Scientist: The target is a WGR domain-containing protein from Rhodobacterales: MQIRLEKFDHYQGQHRYCVLSLYQTLFGDWCVERVSGPLGAPGGQQKRLYLGTYAEALSTVETHRDRQVKRGFVPIPVQLGLL

The starting binder is an antibody Fv, with each chain numbered sequentially: VH: QVQLVQSGAEVKKPGSSVKVSCKASGYTDTDLPFHWVRQAPGQGLEWIGYIIPYNGKAEYNQKFKDKATITADESTNTAYMELSSLRSEDTAVYYCARPEGYEVYWGQGTLVTVSS VL: DIQMTQSPSTLSASVGDRVTITCSASSSVNYVHWYQQKPGKAPKLLIYTTSNLASGVPARFSGSGSGTEFTLTISSLQPDDFATYYCHQVYSEPYTFGQGTKVEVK

Backbone model:
């Protein structure tokens, strides 16, 4: 599961991204990963949080998504590619 | 570079307890869970449970819920498993394991022998 | 609990043989991982998420399957491959391993 958000402040010229990912580790616990930074720059700040259940991980992703929306980020639909 | 080093072998009497340690070092993420797996002599692998160090939350296989207590010390990147009320059927090698990315790191195992 | 049943329990083979080990789950799982274990050693990850080779694992190992049926294949057995193999599910707690398949010298 992955959610992409972007923020572009036309008046300040700042364009940033935030990608929230949720995946299961190889031993069954869950990871919520956030990668964020300036759009177009190589690399980004990565932060990981480990949780025991999918429900906890999903709640964490939703909480982080809502915080980014309050900060002016807009969710971007993930492209469901035909490839 | 990633290493999980477990405490040494133990010989215990029935009814006693034992505490096994697992210290992580190297380039591992310090927030990664520690999983515990046992292997009785000549037998397969059994998952015991895990702990998430940063919040101390542990989950257990119901089979081991009253046998094992898993704890962690985040400051030393060390997990512990205490086995209580030891019986001869608790004789096994106990492994710790940590998944990171597409890797699984295993400790060398700790043999716990329970005999009268 | 999801029981993982491996077949065969023991397999006698010669260097160069094609070896196939199966893993059956008592109910559908999303994927399995495969481990190799030699006596006195910790398990080693071979295959993750059904079909992906772990780092440093030779190309003669492969995995496939879905739902309740999964296979590990060694295309041409080498001396280093005599070991016990375990499948592992993490779909539902308690996470369970197969009982193991020992591959031994014929």
């Amino acid at each position: 599961m992955q959610i992409r958000l972007e923020k572009f402040d036309h008046y300040q010229g700042q364009h940033r991204y935030c990608v929230l990912s949720l995946y299961q580790t190889l031993f069954g616990d869950w990871c919520v990963e956030r990668v964020s930074g300036p759009l177009g720059a190589p690399g980004g700040q990565q932060k990981r949080l480990y949780l025991g259940t999918y429900a906890e991980a999903l709640s964490t992703v939703e909480t982080h998504r809502d915080r980014q929306v309050k900060r002016g980020f807009v969710p971007i639909p993930v492209q469901l590619g035909l490839l | 570079q990633v290493q999980l080093v477990q405490s040494g072998a133990e010989v215990k009497k029935p009814g006693s307890s034992v505490k096994v340690s697992c210290k992580a070092s190297g380039y591992t993420d310090t927030d990664l869970p520690f999983h515990w797996v046992r292997q009785a002599p000549g037998q397969g692998l059994e998952w015991i449970g895990y702990i998430i160090p940063y919040n101390g939350k542990a989950e257990y296989n119901q089979k081991f819920k009253d046998k094992a207590t898993i704890t962690a010390d985040e400051s030393t990147n060390t997990a512990y498993m205490e086995l209580s009320s030891l019986r001869s059927e608790d004789t096994a090698v106990y492994y710790c394991a940590r998944p990171e990315g597409y890797e699984v790191y295993w400790g060398q195992g700790t043999l716990v022998t329970v005999s009268s | 609990d999801i029981q993982m049943t491996q077949s065969p329990s023991t397999l006698s083979a010669s260097v160069g043989d094609r070896v196939t080990i199966t893993c059956s789950a008592s109910s559908s799982v999303n994927y399995v991982h495969w481990y190799q274990q030699k006596p006195g050693k910790a398990p080693k990850l071979l295959i993750y998420t059904t079909s992906n080779l772990a780092s440093g694992v030779p190309a003669r190992f492969s995995g496939s399957g879905s739902g309740t049926e999964f296979t590990l294949t060694i295309s041409s057995l080498q001396p280093d491959d005599f070991a016990t193999y375990y499948c592992h599910q993490v779909y539902s707690e308690p996470y369970t391993f197969g009982q193991g398949t020992k591959v031994e010298v014929k």

How does it sit?

Colleague: The structures and binding changes here are all computed predictions, not measurements. A target loop carrying L26 and F27 reaches between the antibody chains. Heavy H35, V37 and W106 and light H88, V90 and Y95 surround F27, while heavy-chain loops cover target L49 to G52. Heavy K57 forms a salt bridge with target E56.

Scientist: Would ordering light Y95W give me a better binder?

Colleague: No, an equivalent one is predicted. Tryptophan still packs against target F27 and G28 but loses tyrosine's hydrogen bond to the G28 backbone. Heavy Y50 also loses its bond to the target G52 backbone. Neither seems essential, and the baseline stays.

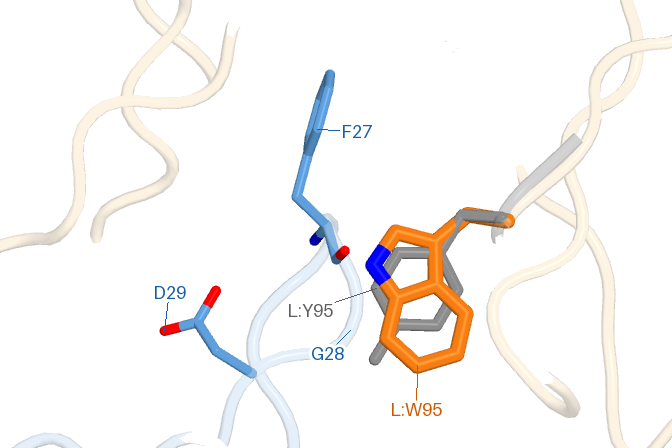
Light Y95W beside target F27, G28 and D29, with the old side chain gray, the new one orange and target residues blue. In every panel, a dashed line is a polar contact in that particular model; the text goes by what most predictions agree on, which may be fewer bonds.

Scientist: Is light Y31F with light V90L an improvement or a regression?

Colleague: A predicted regression. Light Y31 hydrogen-bonds to target Q24, as does the backbone of light V90, whose side chain meets target F27 and G28. The variant cannot be placed reliably, so the missing hydroxyl and the longer leucine are only suspects.

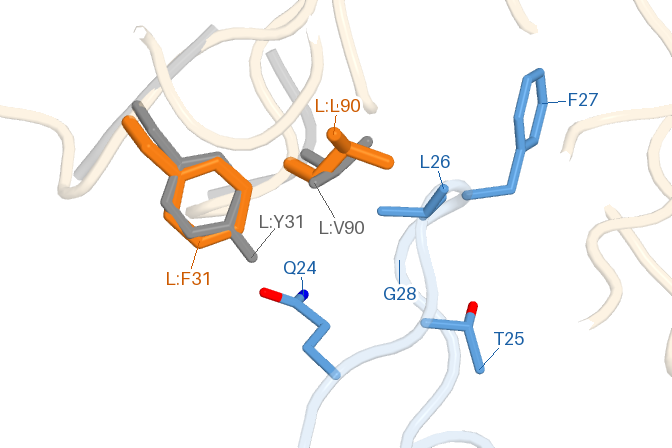
Light Y31F and V90L near target Q24 through G28.

Scientist: How would heavy Y50F with light N30F, H33R and Y95L change the interaction?

Colleague: It is predicted to weaken greatly. Heavy Y50, light H33 and light Y95 bond to the target backbone at G52, L26 and G28 respectively, while light N30 only grazes target Q24. With no trustworthy pose for the variant, I can't single out a cause.

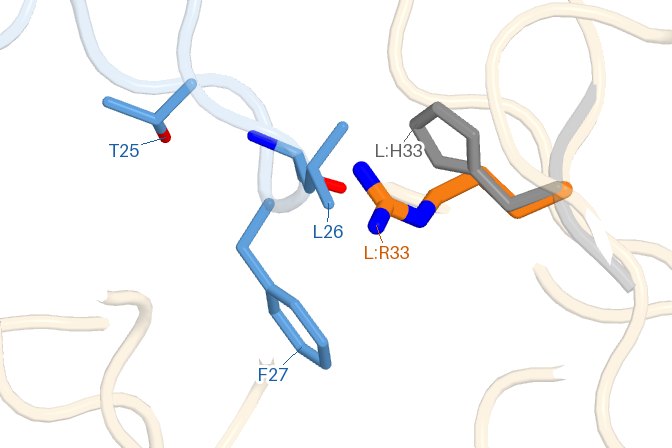
Light H33R, laid onto the earlier design's pose, near target T25, L26 and F27.

Scientist: Imagine only light Y95H differs from the baseline. How does affinity compare?

Colleague: Predicted affinity is comparable, so the baseline stands. Histidine gives up tyrosine's packing and its bond to target G28, but bonds to the target F27 backbone instead. Heavy V37 loses touch with F27, and heavy Y50 loses its target G52 bond. Light position 95 appears to tolerate different rings.

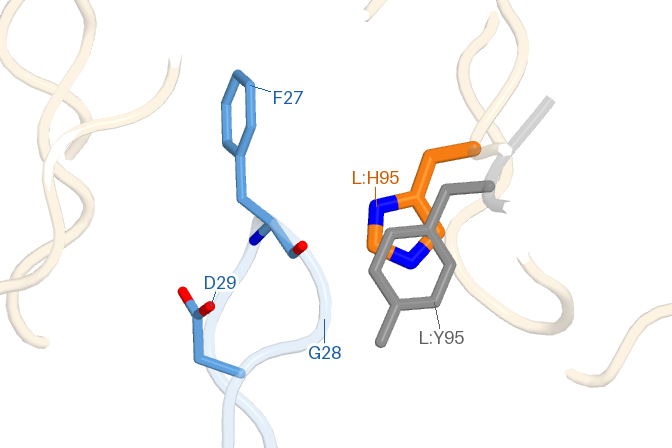
Light Y95H beside target F27, G28 and D29.

Scientist: Would heavy H35N plus heavy Y102L be a better binder to order?

Colleague: No, a worse one, by prediction. Heavy H35 both packs against target F27 and hydrogen-bonds to target D29, whereas heavy Y102 just brushes target L26. Asparagine may not manage both of histidine's jobs, but the variant's placement is too uncertain to tell.

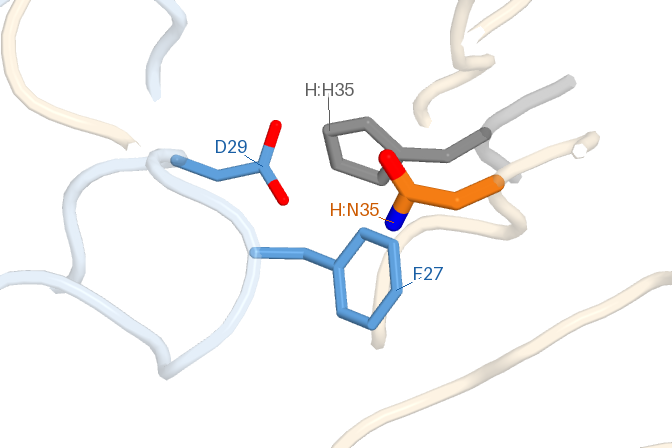
Heavy H35N near target F27 and D29.

Scientist: Are heavy L32F and light V90W together a step forward or back?

Colleague: A large predicted step back. Heavy L32 rests on target Y50, and light V90 lies against target F27 and G28. Both replacements are bulkier, so crowding is plausible, though there is no dependable pose to show it.

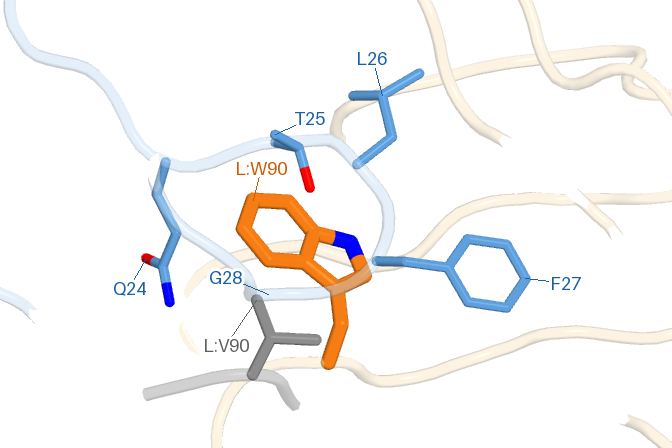
Light V90W near target Q24 through G28.

Scientist: What would heavy P99M with light V90Y do to the interaction?

Colleague: Weaken it, the predictions say. Heavy P99 contacts target T25 and F27, so both changes add bulk around F27, and again no clear pose emerges. Every enlargement of light V90 so far fares poorly, but always alongside another change.

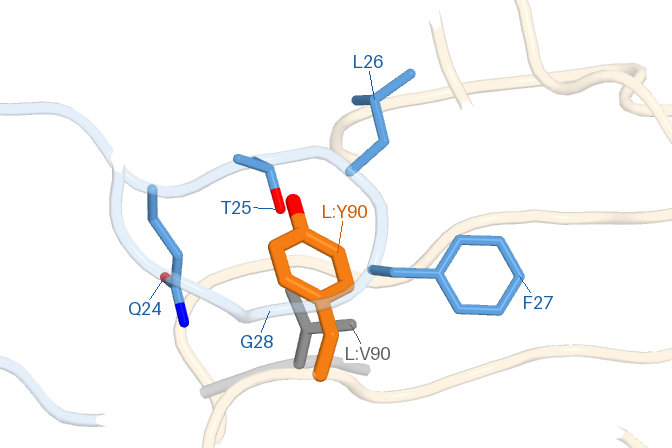
Light V90Y near target Q24 through G28.

Scientist: Suppose the only difference is heavy P99A. How does affinity compare?

Colleague: Predicted affinity is higher, and this becomes the baseline. Proline packs against target T25 and F27, whereas alanine meets L26 and F27. Light V90 also gains packing with target Q24. A small side chain without proline's backbone constraint may let the target loop settle better.

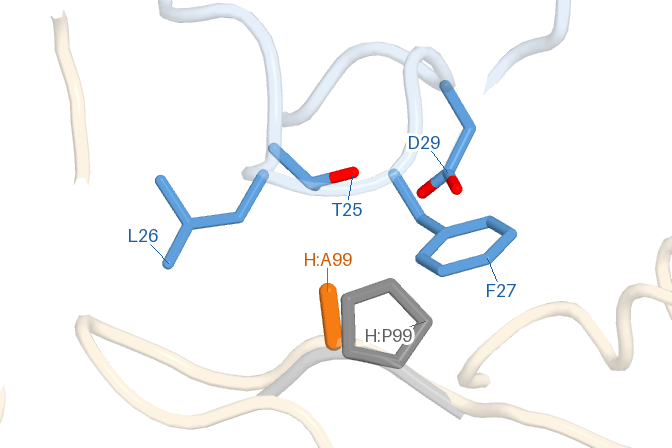
Heavy P99A beside target T25, L26, F27 and D29.

Scientist: Would ordering heavy D29S, P33R and I52V with light Y31N get me a better binder?

Colleague: No, a far worse one is predicted. Heavy R33 keeps proline's packing on target D29 and Y50, adding a salt bridge to D29 and bonds to the Y50 and L51 backbone. But the shortened residues at heavy 29, heavy 52 and light 31 lose hold of target Y50, L51 and Q24 respectively, and heavy Y54 leaves target L49. Those losses may outweigh anything arginine offers.

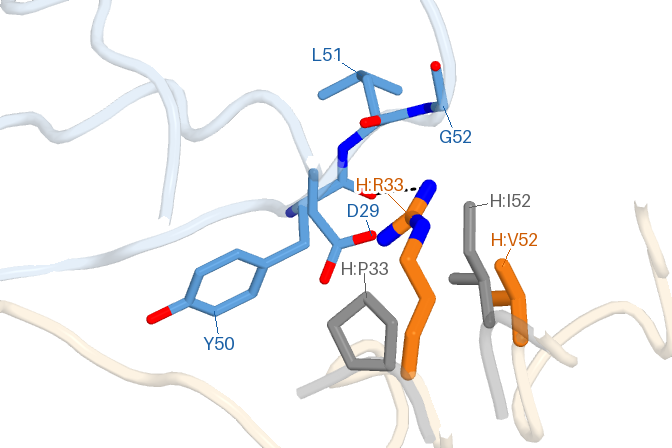
Heavy P33R and I52V near target D29, Y50, L51 and G52.

Scientist: Does heavy L32P with heavy Y102E improve on the baseline or regress?

Colleague: It is a predicted improvement, and both changes carry forward. Proline packs on target Y50 as leucine does, and glutamate, like tyrosine, only skims target L26. Heavy T30 newly contacts target R48. Proline might shape that heavy loop favorably, but the contacts explain little and neither change is tested alone.

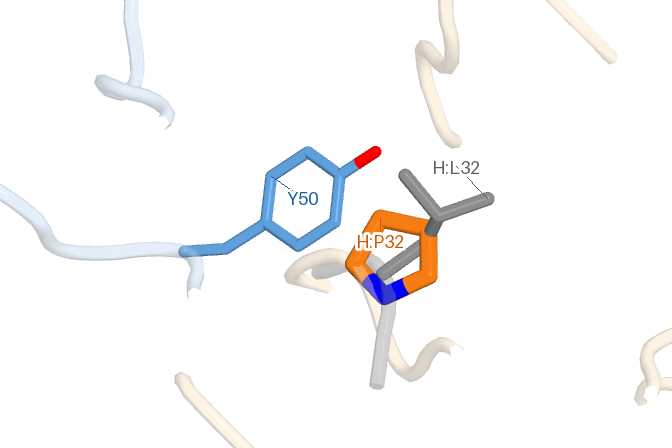
Heavy L32P beside target Y50.

Scientist: How would heavy T30S, G101Y and E103I with light Y95F affect the interaction?

Colleague: They are predicted to strengthen it, giving the next baseline. Heavy S30 keeps target R48 and adds Y50. Heavy Y101 packs on target Y23, where glycine made only glancing contacts with L26 and R48, and heavy 103 stays marginal. Light F95 packs on target F27 and G28 without the hydroxyl's bond.

Unchanged heavy E100 now hydrogen-bonds to target Y23 and Y50 and pairs backbone to backbone with L26. That network may outweigh the backbone bonds lost by heavy Y50 and light H33, though no single change can take the credit.

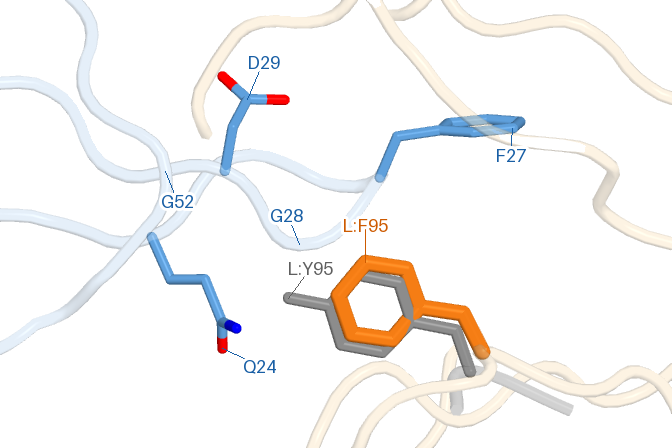
Light Y95F near target Q24, F27, G28, D29 and G52.

Scientist: Picture this baseline with just light F95Y. What happens to affinity?

Colleague: It is expected to stay roughly unchanged, so phenylalanine remains. Tyrosine keeps the packing on target F27 and G28 and restores the G28 backbone bond. That bond apparently adds little, suggesting the previous round's gain comes from the heavy-chain changes.

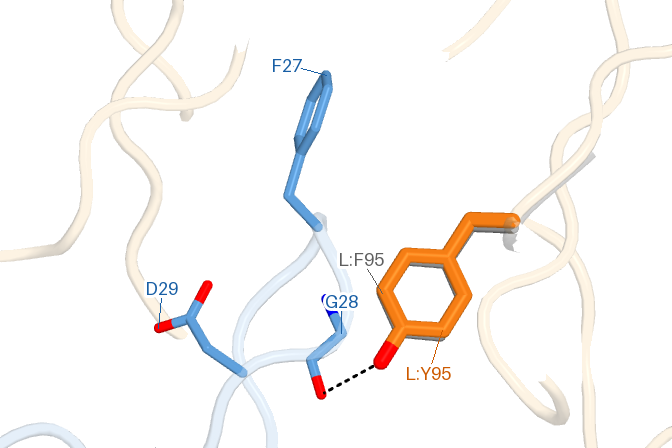
Light F95Y beside target F27, G28 and D29.

Scientist: Should I order heavy S30E, D31Y and I52M with light F95W for a better binder?

Colleague: No, it is predicted to be worse. Heavy E30 keeps target R48 but loses Y50, which heavy 31 still only grazes. Heavy M52 adds target Y50 to isoleucine's L51 contact, and light W95 adds a bond to the target F27 backbone. However, heavy K57 loses its salt bridge, and heavy E100 its bonds to target Y23 and Y50, which may matter more.

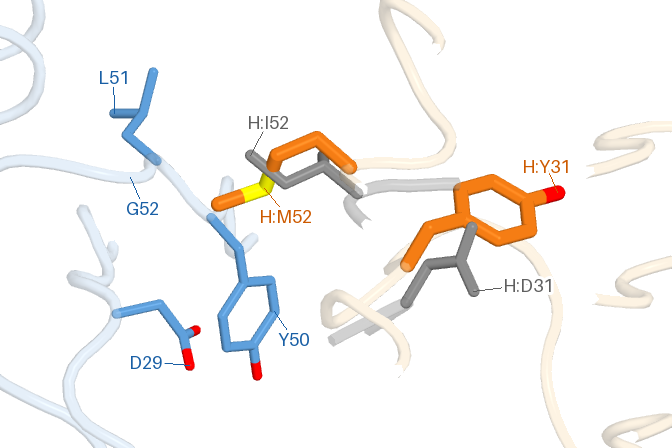
Heavy I52M and D31Y near target D29, Y50, L51 and G52.

Scientist: Is heavy A99S with heavy Y101R an advance or a regression?

Colleague: A regression, as modelled. Serine bonds to the target L26 backbone but gives up alanine's F27 packing, and arginine scarcely reaches target Y23, where tyrosine packs. Light H33 regains its bond to target L26, yet heavy E100 loses its bonds to target Y23 and L26. Disturbing E100's neighbors probably unsettles it.

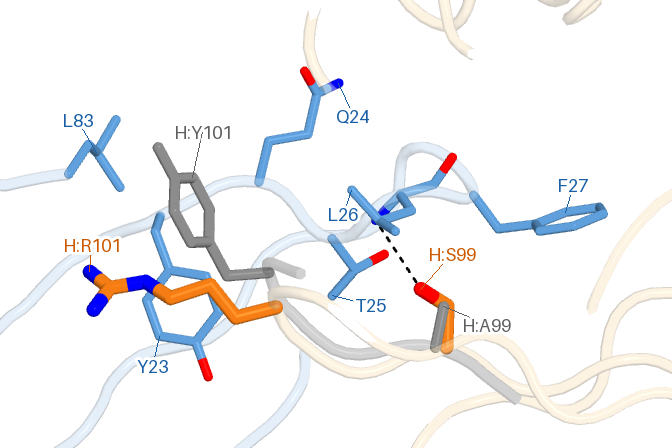
Heavy A99S and Y101R near target Y23 through F27, and L83.

Scientist: How would heavy K57E and heavy Y101F alter the interaction?

Colleague: They are expected to weaken it. Heavy E57 replaces the salt bridge with a like charge near target E56, and heavy F101 packs on target R48 instead of Y23. Heavy A99 loses target F27, and heavy E100 again loses its Y23 and L26 bonds. Either repulsion or the rearranged loop could be responsible.

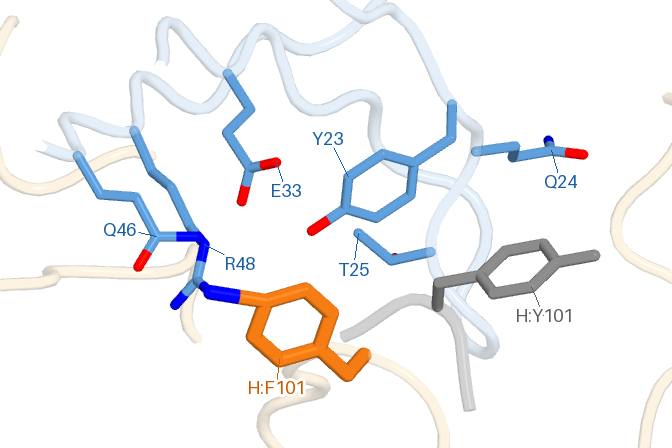
Heavy Y101F near target Y23, Q24, T25, E33, Q46 and R48.

Scientist: Which design comes out best overall?

Colleague: The one carrying heavy T30S, L32P, P99A, G101Y, Y102E and E103I with light Y95F. Its predicted binding is far better than the start's, with moderate confidence in the interface.

Its sequence is: VH: QVQLVQSGAEVKKPGSSVKVSCKASGYTDSDPPFHWVRQAPGQGLEWIGYIIPYNGKAEYNQKFKDKATITADESTNTAYMELSSLRSEDTAVYYCARAEYEIVYWGQGTLVTVSS VL: DIQMTQSPSTLSASVGDRVTITCSASSSVNYVHWYQQKPGKAPKLLIYTTSNLASGVPARFSGSGSGTEFTLTISSLQPDDFATYYCHQVYSEPFTFGQGTKVEVK

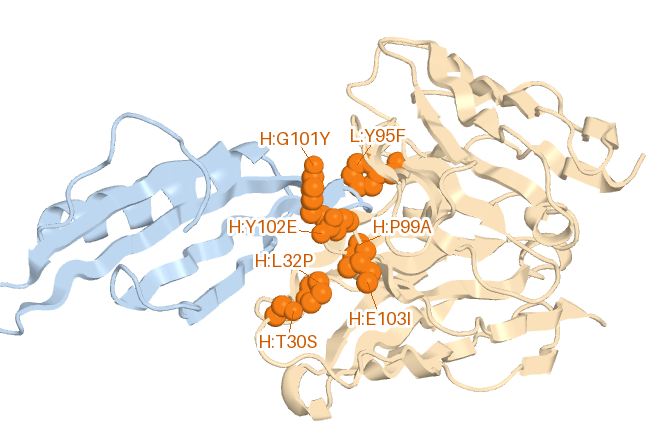
The final complex, with the target pale blue, the binder pale orange and side chains that differ from the start as orange spheres.

Scientist: So what does this target want from a binder?

Colleague: The predictions favor a snug pocket for target L26 and F27, with small alanine at heavy 99, compact valine at light 90 and a ring at light 95, whose hydroxyl is optional. Heavy H35 lines that pocket while bonding to target D29, and light Y31 holds target Q24.

Beside the pocket, they favor heavy E100 bonding to target Y23, L26 and Y50 and forming a salt bridge with R48, with heavy Y101 against Y23. Heavy S30, P32 and P33 cover target Y50, hydrophobic heavy I52 meets target L51, and positive heavy K57 faces target E56.

They disfavor added bulk at light 90, a negative charge facing target E56, and changes that dislodge heavy E100, though each warning comes from combined changes. An extra hydrogen bond appears to be worth little if it costs the contacts already in place.